Side-chain changes in a minibinder against a tail assembly chaperone

The target is a tail assembly chaperone from the Brucella/Ochrobactrum group.

Target sequence: MFDLSEIKINLDAMECEIRHPATGEVLKGKDGPFVILLHGQDSEIYKKHARKLLNARMNAGKKKMRVEDIEREALDQLVSLTVGWRHLIWAGKPLEYTPDEARRLYSNGEYSWLREQVETFIADRSNFLPKSPES

Starting binder sequence: DRNKKMKEVFKQIMKDAMKMAKEVIKLAKKLEKAEKDGGDSAETRELMAELRKYARALKQLMQMLEVLLEQ

The two are predicted to dock like this:
């Protein structure tokens, strides 16, 4: 028997476990799994940022957009949906979350596999639904 | 006036999306040919990076169109 109130979209940030691109195993830091905390596409943060981008285009008029400009918009949005991480080890050291470090991570093509996992997580609504109870 | 600007933005995003889609198709064809000809792995990596760039741009534009349609 289902209850519709138990299938509500969770609008809070959710933990995305980052996995090794070759093995699929969760990457482990010293104190636990490497996770990135992300809002989904149903979140107010996403919608507010999307409206901001649309308003900027309306104010700019008919300016020609280069692919690099669109990439910058996408990166800005991805950073706006990122609110933290845990247990990231980079270059042998634990790295504390900041928005600037998230931008640096996502813009580094050497870790494009990581950015793809983050983007896939955000786009998959099932990641923002409550899990079914076991009993 | 605002409705007119929204329609113009919608049309511009559509035009940009079509341009990105054409680039994705063009690069995909180049990548297929490079792999058939036993292409250099450096060339293949460059084509993949360029393809990813335009595919991300296309995805962003499609998401913006979705937001506009909900207005």
């Amino acid at each position: 028997m289902f209850d519709l109130s138990e299938i509500k979209i969770n609008l809070d940030a959710m933990e995305c476990e980052i996995r090794h691109p070759a093995t699929g195993e969760v990457l482990k830091g010293k104190d636990g799994p490497f996770v990135i905390l992300l809002h989904g596409q149903d979140s107010e943060i996403y919608k507010k940022h999307a409206r901001k981008l649309l308003n900027a285009r309306m104010n700019a008029g008919k300016k020609k957009m280069r692919v690099e400009d669109i990439e910058r918009e996408a990166l800005d949005q991805l950073v706006s949906l990122t609110v933290g991480w845990r247990h990231l080890i980079w270059a042998g050291k634990p790295l504390e979350y900041t928005p600037d470090e998230a931008r640096r991570l996502y813009s580094n093509g050497e870790y494009s596999w990581l950015r793809e996992q983050v983007e896939t997580f955000i786009a998959d609504r099932s990641n923002f639904l409550p899990k079914s109870p076991e009993s | 006036d605002r409705n007119k600007k929204m329609k113009e933005v919608f049309k511009q995003i559509m035009k940009d999306a079509m341009k990105m889609a054409k680039e994705v198709i063009k690069l995909a064809k180049k990548l297929e040919k490079a792999e058939k000809d036993g292409g250099d792995s450096a060339e293949t990596r460059e084509l993949m990076a360029e393809l990813r760039k335009y595919a991300r741009a296309l995805k962003q534009l499609m998401q913006m169109l979705e937001v506009l349609l909900e207005q």

All structures and outcomes here are computed, not measured, with each effect judged by comparing predicted interfaces.

The first design makes the change M64H in the binder's second helix and ranks far lower than the starting sequence. Met64 lies against the target's Leu53, Leu54 and Arg57, whereas with histidine the binder cannot be placed reliably. A rigid, polar ring probably suits this largely nonpolar patch less well than a flexible methionine.

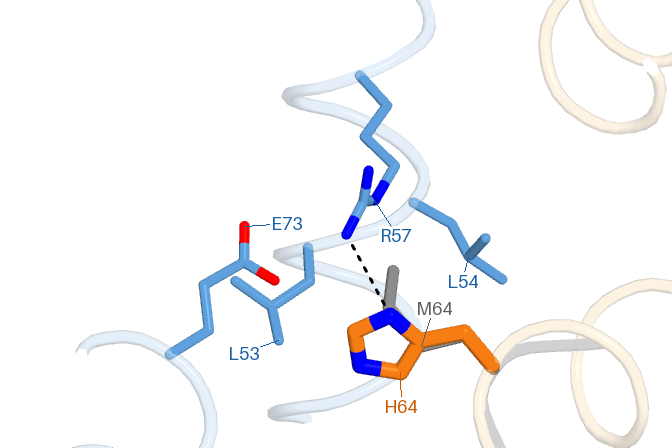
M64H is shown beside target Leu53, Leu54, Arg57 and Glu73, with the old side chain in gray, the new in orange and the target's residues in blue. Throughout, dashed lines are the polar contacts of just the one model drawn; the description keeps to bonds found in a majority of the models.

K53L, also in the second helix, is predicted to be neutral and is not kept. Leucine preserves the lysine's contacts with target Val67 and Glu71 but gives up its salt bridge to Glu68, so that ion pair appears dispensable.

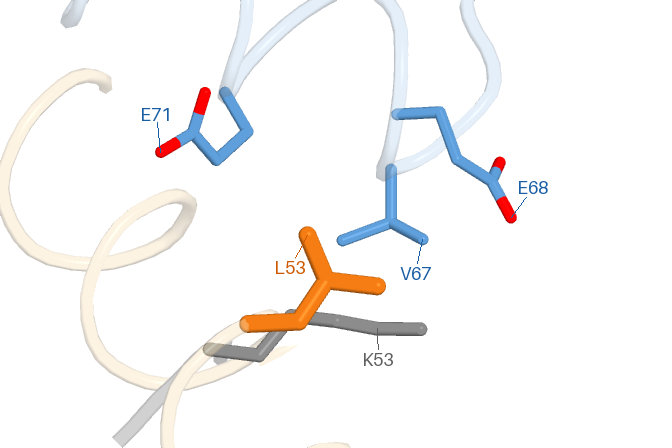
K53L is shown with target Val67, Glu68 and Glu71.

With A57K, predicted affinity falls steeply. The binder's Ala57 rests on target Ile70, and the lysine version yields no trustworthy model of the complex. A likely reading is that a site fitted to a methyl group cannot take a long, charged chain.

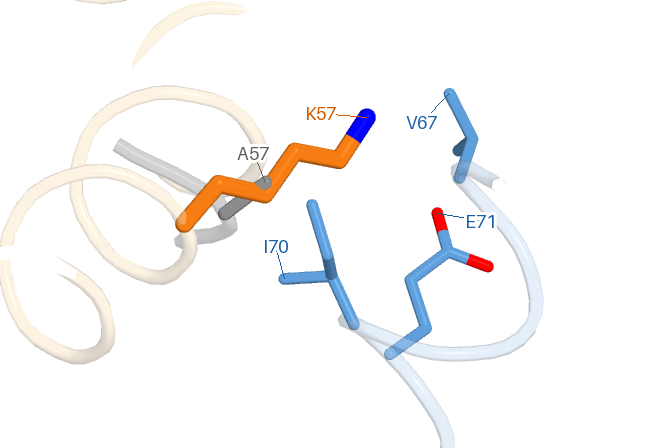
A57K is shown with target Val67, Ile70 and Glu71.

V67F, near the end of the second helix, scores above the starting sequence and becomes the current lead. The binder's valine reaches only Ala50 and Leu54 of the target, while phenylalanine extends to Lys47 and Arg51 as well. The ring covers more of the target helix and probably benefits from the hydrocarbon stems of those two basic residues.

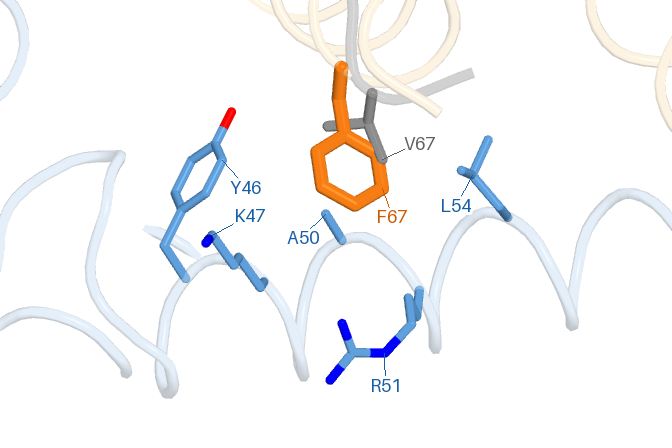
V67F is shown with target Tyr46, Lys47, Ala50, Arg51 and Leu54.

At the same position, F67Q is predicted to be strongly deleterious. Glutamine retains only the contact with target Ala50, and a salt bridge gained between binder Arg52 and target Glu116 does not compensate. This supports the idea that the site rewards a broad nonpolar surface, and Phe67 stays.

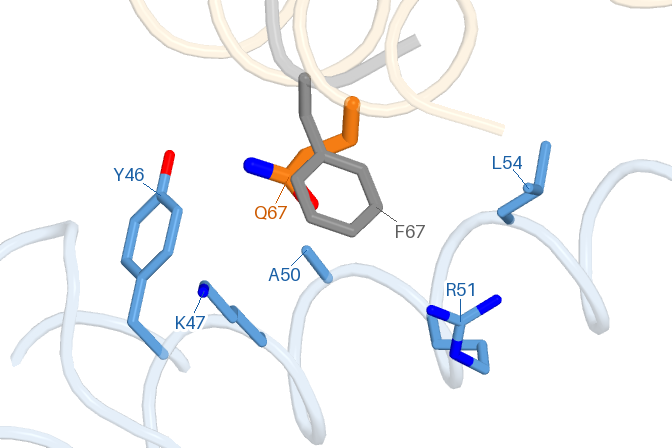
F67Q is shown with target Tyr46, Lys47, Ala50, Arg51 and Leu54.

The next design repeats K53L, now alongside Phe67, and ranks level with the current lead. Leucine again touches target Val67 and Glu71 without the bridge to Glu68, and binder Arg56 also loses its bridge to target Glu119. The aliphatic portion shared by lysine and leucine may be all that position 53 needs. Lys53 is retained.

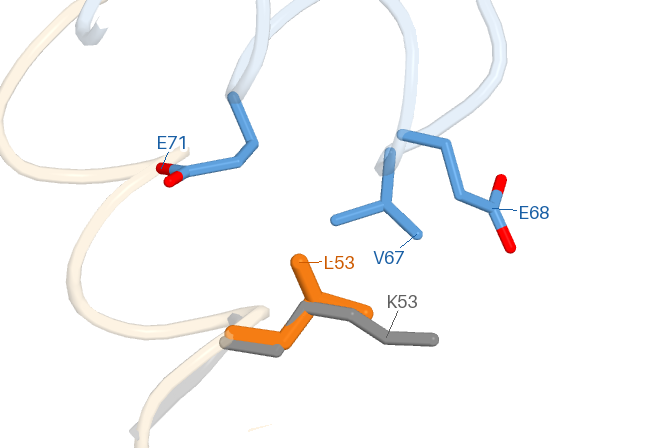
K53L is shown in the Phe67 background with target Val67, Glu68 and Glu71.

K5R, in the first helix, leaves predicted affinity about unchanged and is set aside. Lys5 leans on target Met58, whereas arginine only grazes Met58 and Asn59. The change preserves the positive charge, and the looser contact carries no evident cost.

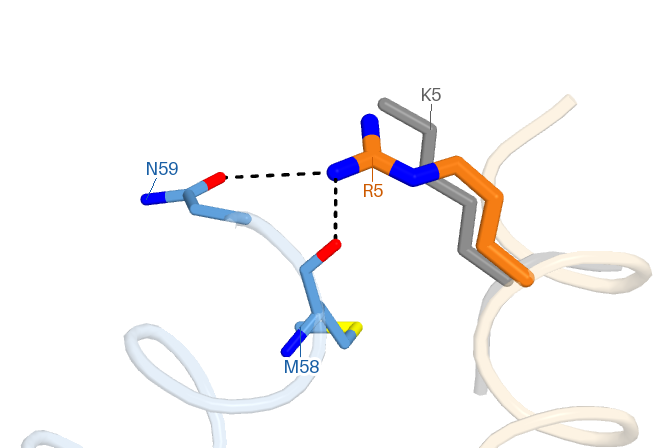
K5R is shown with target Met58 and Asn59.

The design carrying R56L, in the second helix, scores below the current lead. Arg56 lies against target Arg115, despite their like charges, and forms a salt bridge with target Glu119. Leucine removes the repulsion but also the bridge, and hardly reaches Glu119. A nonpolar side chain seems to have little to offer this charged region.

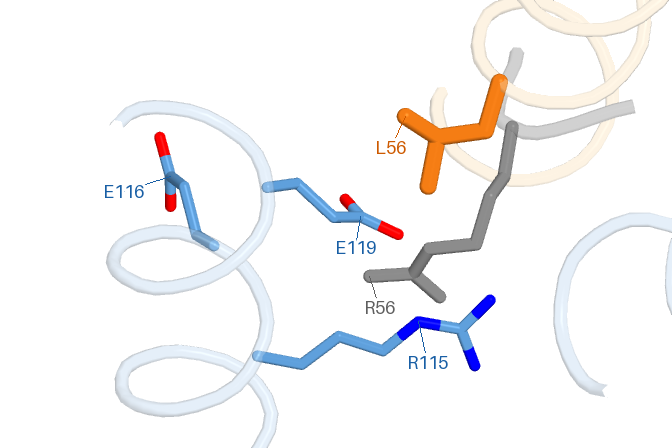
R56L is shown with target Arg115, Glu116 and Glu119.

V9K, in the first helix, ranks much lower. Like valine, lysine contacts target Arg57 and Met58, and it even adds a hydrogen bond to the Arg57 backbone. However, the salt bridge from binder Asp16 to that arginine disappears. A positive charge beside Arg57 plausibly disturbs more than the new hydrogen bond repays.

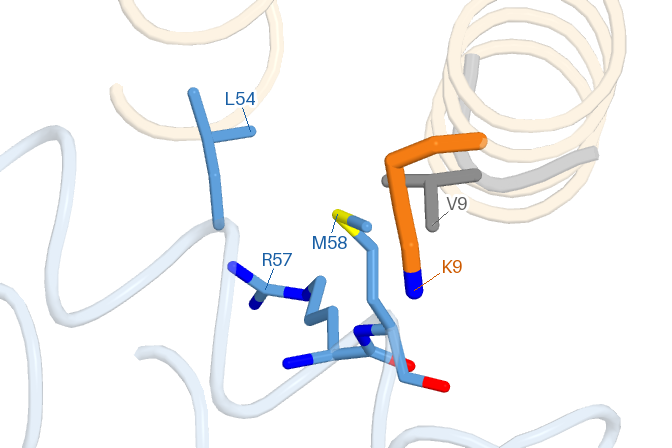
V9K is shown with target Leu54, Arg57 and Met58.

One helical turn further on, I13W is predicted to be neutral. Tryptophan keeps the isoleucine's contact with target Arg57 and adds Leu54. Around it, binder Val9, Met64 and Glu66 gain contacts with target Leu54, Ala50 and Arg125, respectively, but Met64 leaves Leu54 and Arg57, and binder Phe67 also leaves Leu54. The large ring seems to redistribute packing without improving it, and Ile13 stays.

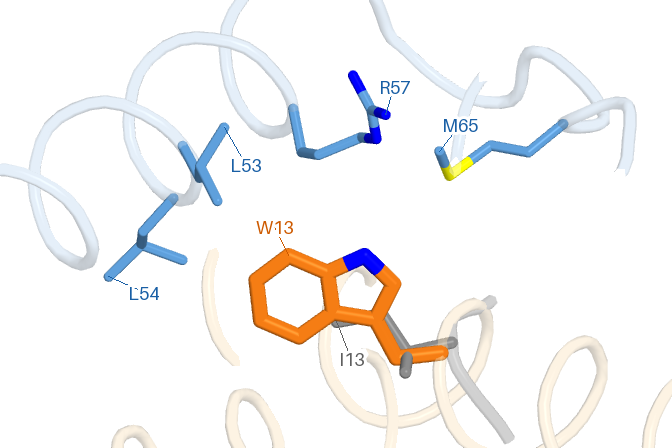
I13W is shown with target Leu53, Leu54, Arg57 and Met65.

When D16V, Q60M and E70W are made together, predicted affinity falls. In the first helix, Val16 trades the salt bridge to target Arg57 for a contact with Met65. In the second, Met60 adds target Gln77 to the glutamine's contacts with Ile70 and Ala74, while Trp70 gives up a bridge to target Arg125 and finds no lasting partner. Binder Ile13 and Met64 also lose touch with Arg57 and Leu54, respectively. The lost ion pairs may matter, but no single change can be blamed.

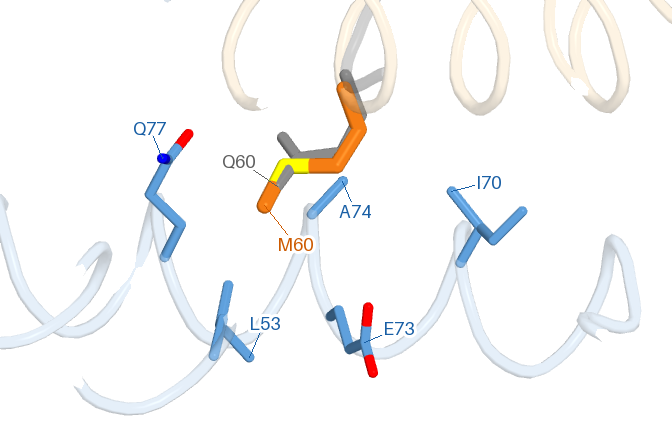
Q60M is shown with target Leu53, Ile70, Glu73, Ala74 and Gln77.

Q60H, made alone, is predicted to be beneficial and joins Phe67 in the current lead. Where glutamine sits against target Ile70 and Ala74, histidine sits against Glu73 and Ala74 and forms a hydrogen bond with Glu73. A ring that can both pack and donate a hydrogen bond seems well matched to this partly acidic surface. Two gains elsewhere may contribute: a hydrogen bond from binder Gln12 to the backbone of target Gly61, and a salt bridge from binder Lys59 to target Glu116.

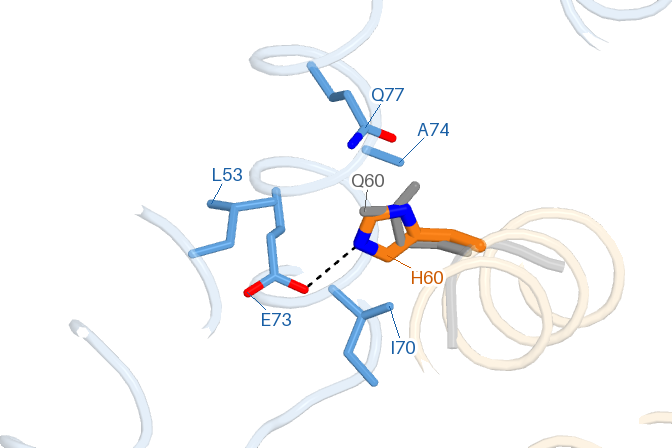
Q60H is shown with target Leu53, Ile70, Glu73, Ala74 and Gln77.

V9F ranks lower than the current lead. Phenylalanine adds target Leu54 to the valine's contacts with Arg57 and Met58, and binder Asp16 now touches target Met65, but binder Lys59 loses its bridge to Glu116. These contacts do not clearly explain the decline. Taken with V9K, the result suggests that position 9 prefers a compact side chain.

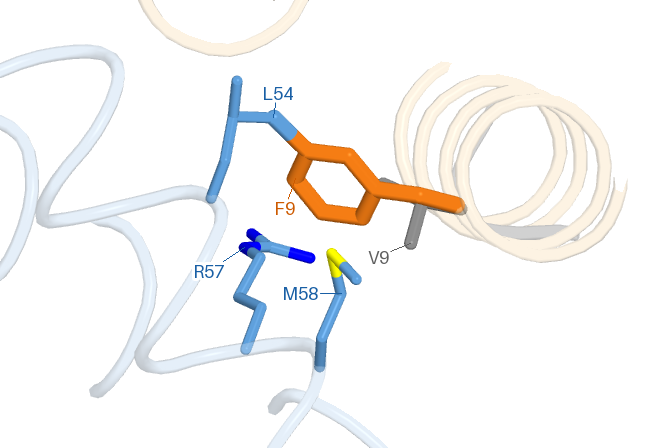
V9F is shown with target Leu54, Arg57 and Met58.

E43K, a charge reversal early in the second helix, scores about the same as the current lead and is not adopted. Neither residue makes a persistent contact with the target, which probably accounts for the indifference.

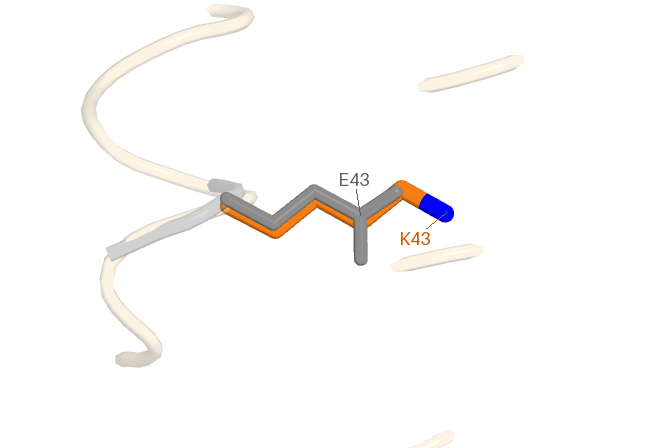
E43K is shown with no target residue near enough to draw.

The combination of L61F, F67M and L68V scores far below the current lead. In the lead, Leu61 meets target Ile70, Leu68 meets target Leu54, and Phe67 spans target Tyr46, Lys47, Ala50, Arg51 and Leu54. The altered binder has no dependable placement, so the effects cannot be separated. All three replacements are hydrophobic, which suggests that shape matters on this face of the second helix as well as nonpolar character.

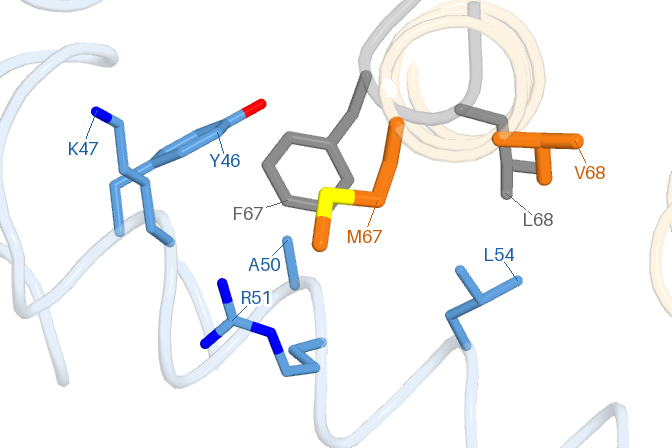
F67M and L68V are shown with target Tyr46, Lys47, Ala50, Arg51 and Leu54.

D16L is predicted to be deleterious. Leucine exchanges the aspartate's salt bridge with target Arg57 for packing against Met65, just as valine does in the earlier combination. Here the change stands alone, giving better evidence that the ion pair is worth more than the nonpolar contact. Asp16 remains.

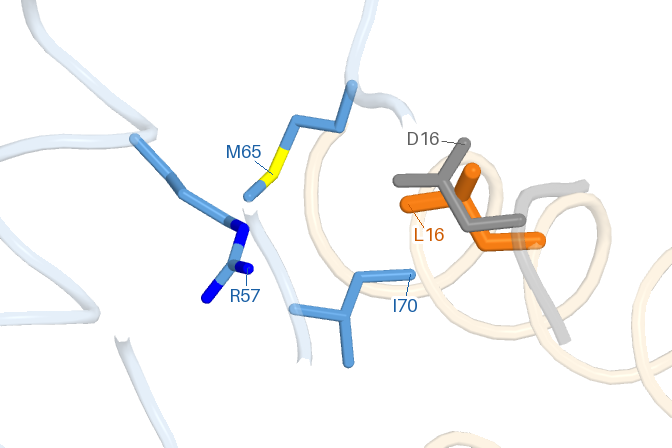
D16L is shown with target Arg57, Met65 and Ile70.

With Y54H, in the second helix, predicted affinity holds steady, and the current lead keeps its tyrosine. Either ring rests against target Val67. The bridge between binder Lys59 and target Glu116 is lost without apparent penalty, so it is unlikely to be a major contributor.

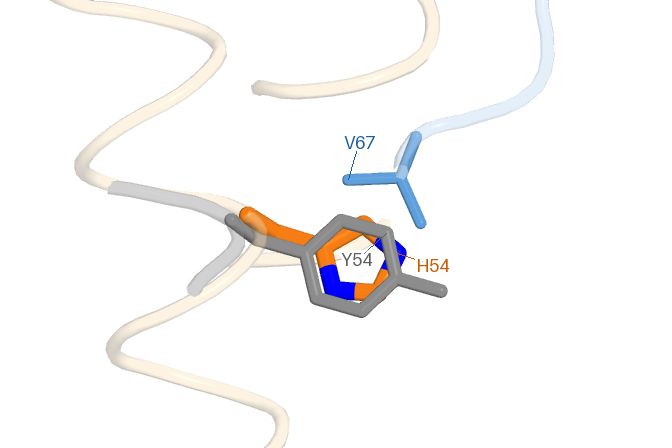
Y54H is shown with target Val67.

A design combining E8Q, A55K and R56N ranks higher, and all three changes enter the current lead. Positions 8 and 55 have no stable contact with the target before or after. Asn56 gives up the arginine's salt bridges to target Glu116 and Glu119, escapes the like charge of Arg115, and forms a hydrogen bond with Glu71. Binder Arg52 and Lys53 gain packing against target Gly109 and Glu68, respectively, while binder Gln12 and Lys59 lose their links to Gly61 and Glu116. Relieving repulsion while still making a polar contact, which leucine fails to do here, is a plausible explanation, but the gain belongs to the three changes as a set.

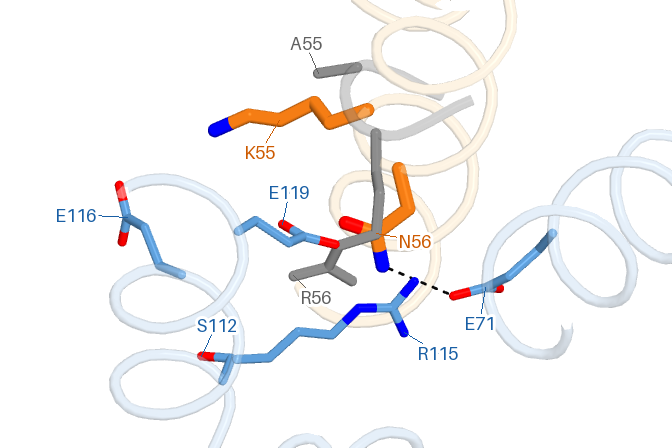
R56N and A55K are shown with target Glu71, Ser112, Arg115, Glu116 and Glu119.

M64H, made again in this new background, scores below the current lead. This time the complex can be modelled: histidine touches target Leu53 in place of the methionine's Leu54 and Arg57. Binder Val9 gains a contact with Leu54, but Phe67 loses both Leu54 and Tyr46 of the target. Histidine again appears a poor fit for this patch, and it may unsettle the neighbouring ring too.

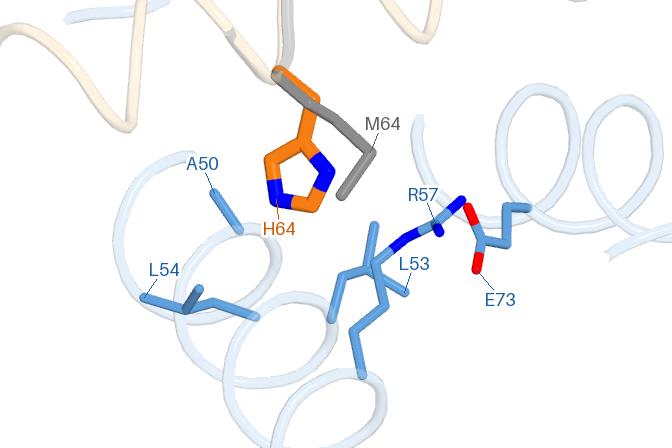
M64H is shown with target Ala50, Leu53, Leu54, Arg57 and Glu73.

The best design overall carries E8Q, A55K, R56N, Q60H and V67F. It ranks far higher than the starting binder, and its interface is predicted with confidence.

Final binder sequence: DRNKKMKQVFKQIMKDAMKMAKEVIKLAKKLEKAEKDGGDSAETRELMAELRKYKNALKHLMQMLEFLLEQ

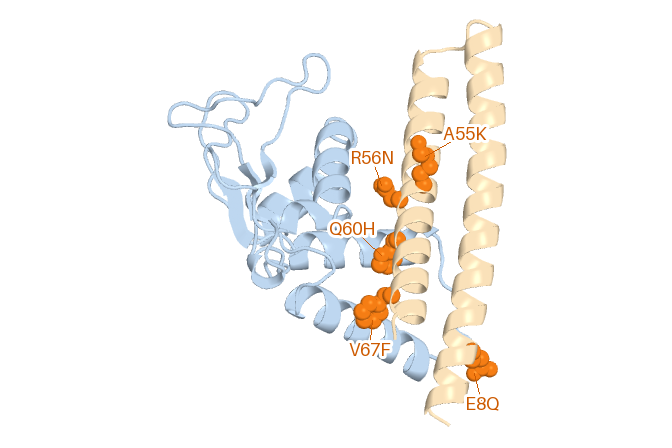
The whole final complex is shown with the target in pale blue, the binder in pale orange and the side chains that differ from the start as orange spheres.

Against this target, the predictions favor a closely fitted nonpolar face on the binder's second helix. It consists of a small Ala57 and a neighbouring Leu61 against target Ile70, Met64 and Leu68 against target Leu54, and a broad aromatic ring at position 67 along the target helix from Tyr46 to Leu54. On the first helix, they favor a compact nonpolar residue at position 9, beside target Arg57 and Met58, and an aspartate at 16 to pair with Arg57.

Near the target's acidic residues, the predictions favor hydrogen-bonding side chains: histidine at 60 for Glu73 and, less certainly, asparagine at 56 for Glu71, which is tested only with Gln8 and Lys55. Binder positions 5, 13, 43, 53 and 54 tolerate the replacements tried. The changes to avoid are lysine at 9 or 57, extra bulk at 9, polar residues at 64 or 67, leucine at 16 or 56, and reshaping 61, 67 and 68 at once. Added contacts alone do not ensure a rise in predicted affinity, since each side chain also has to suit its site in size and charge.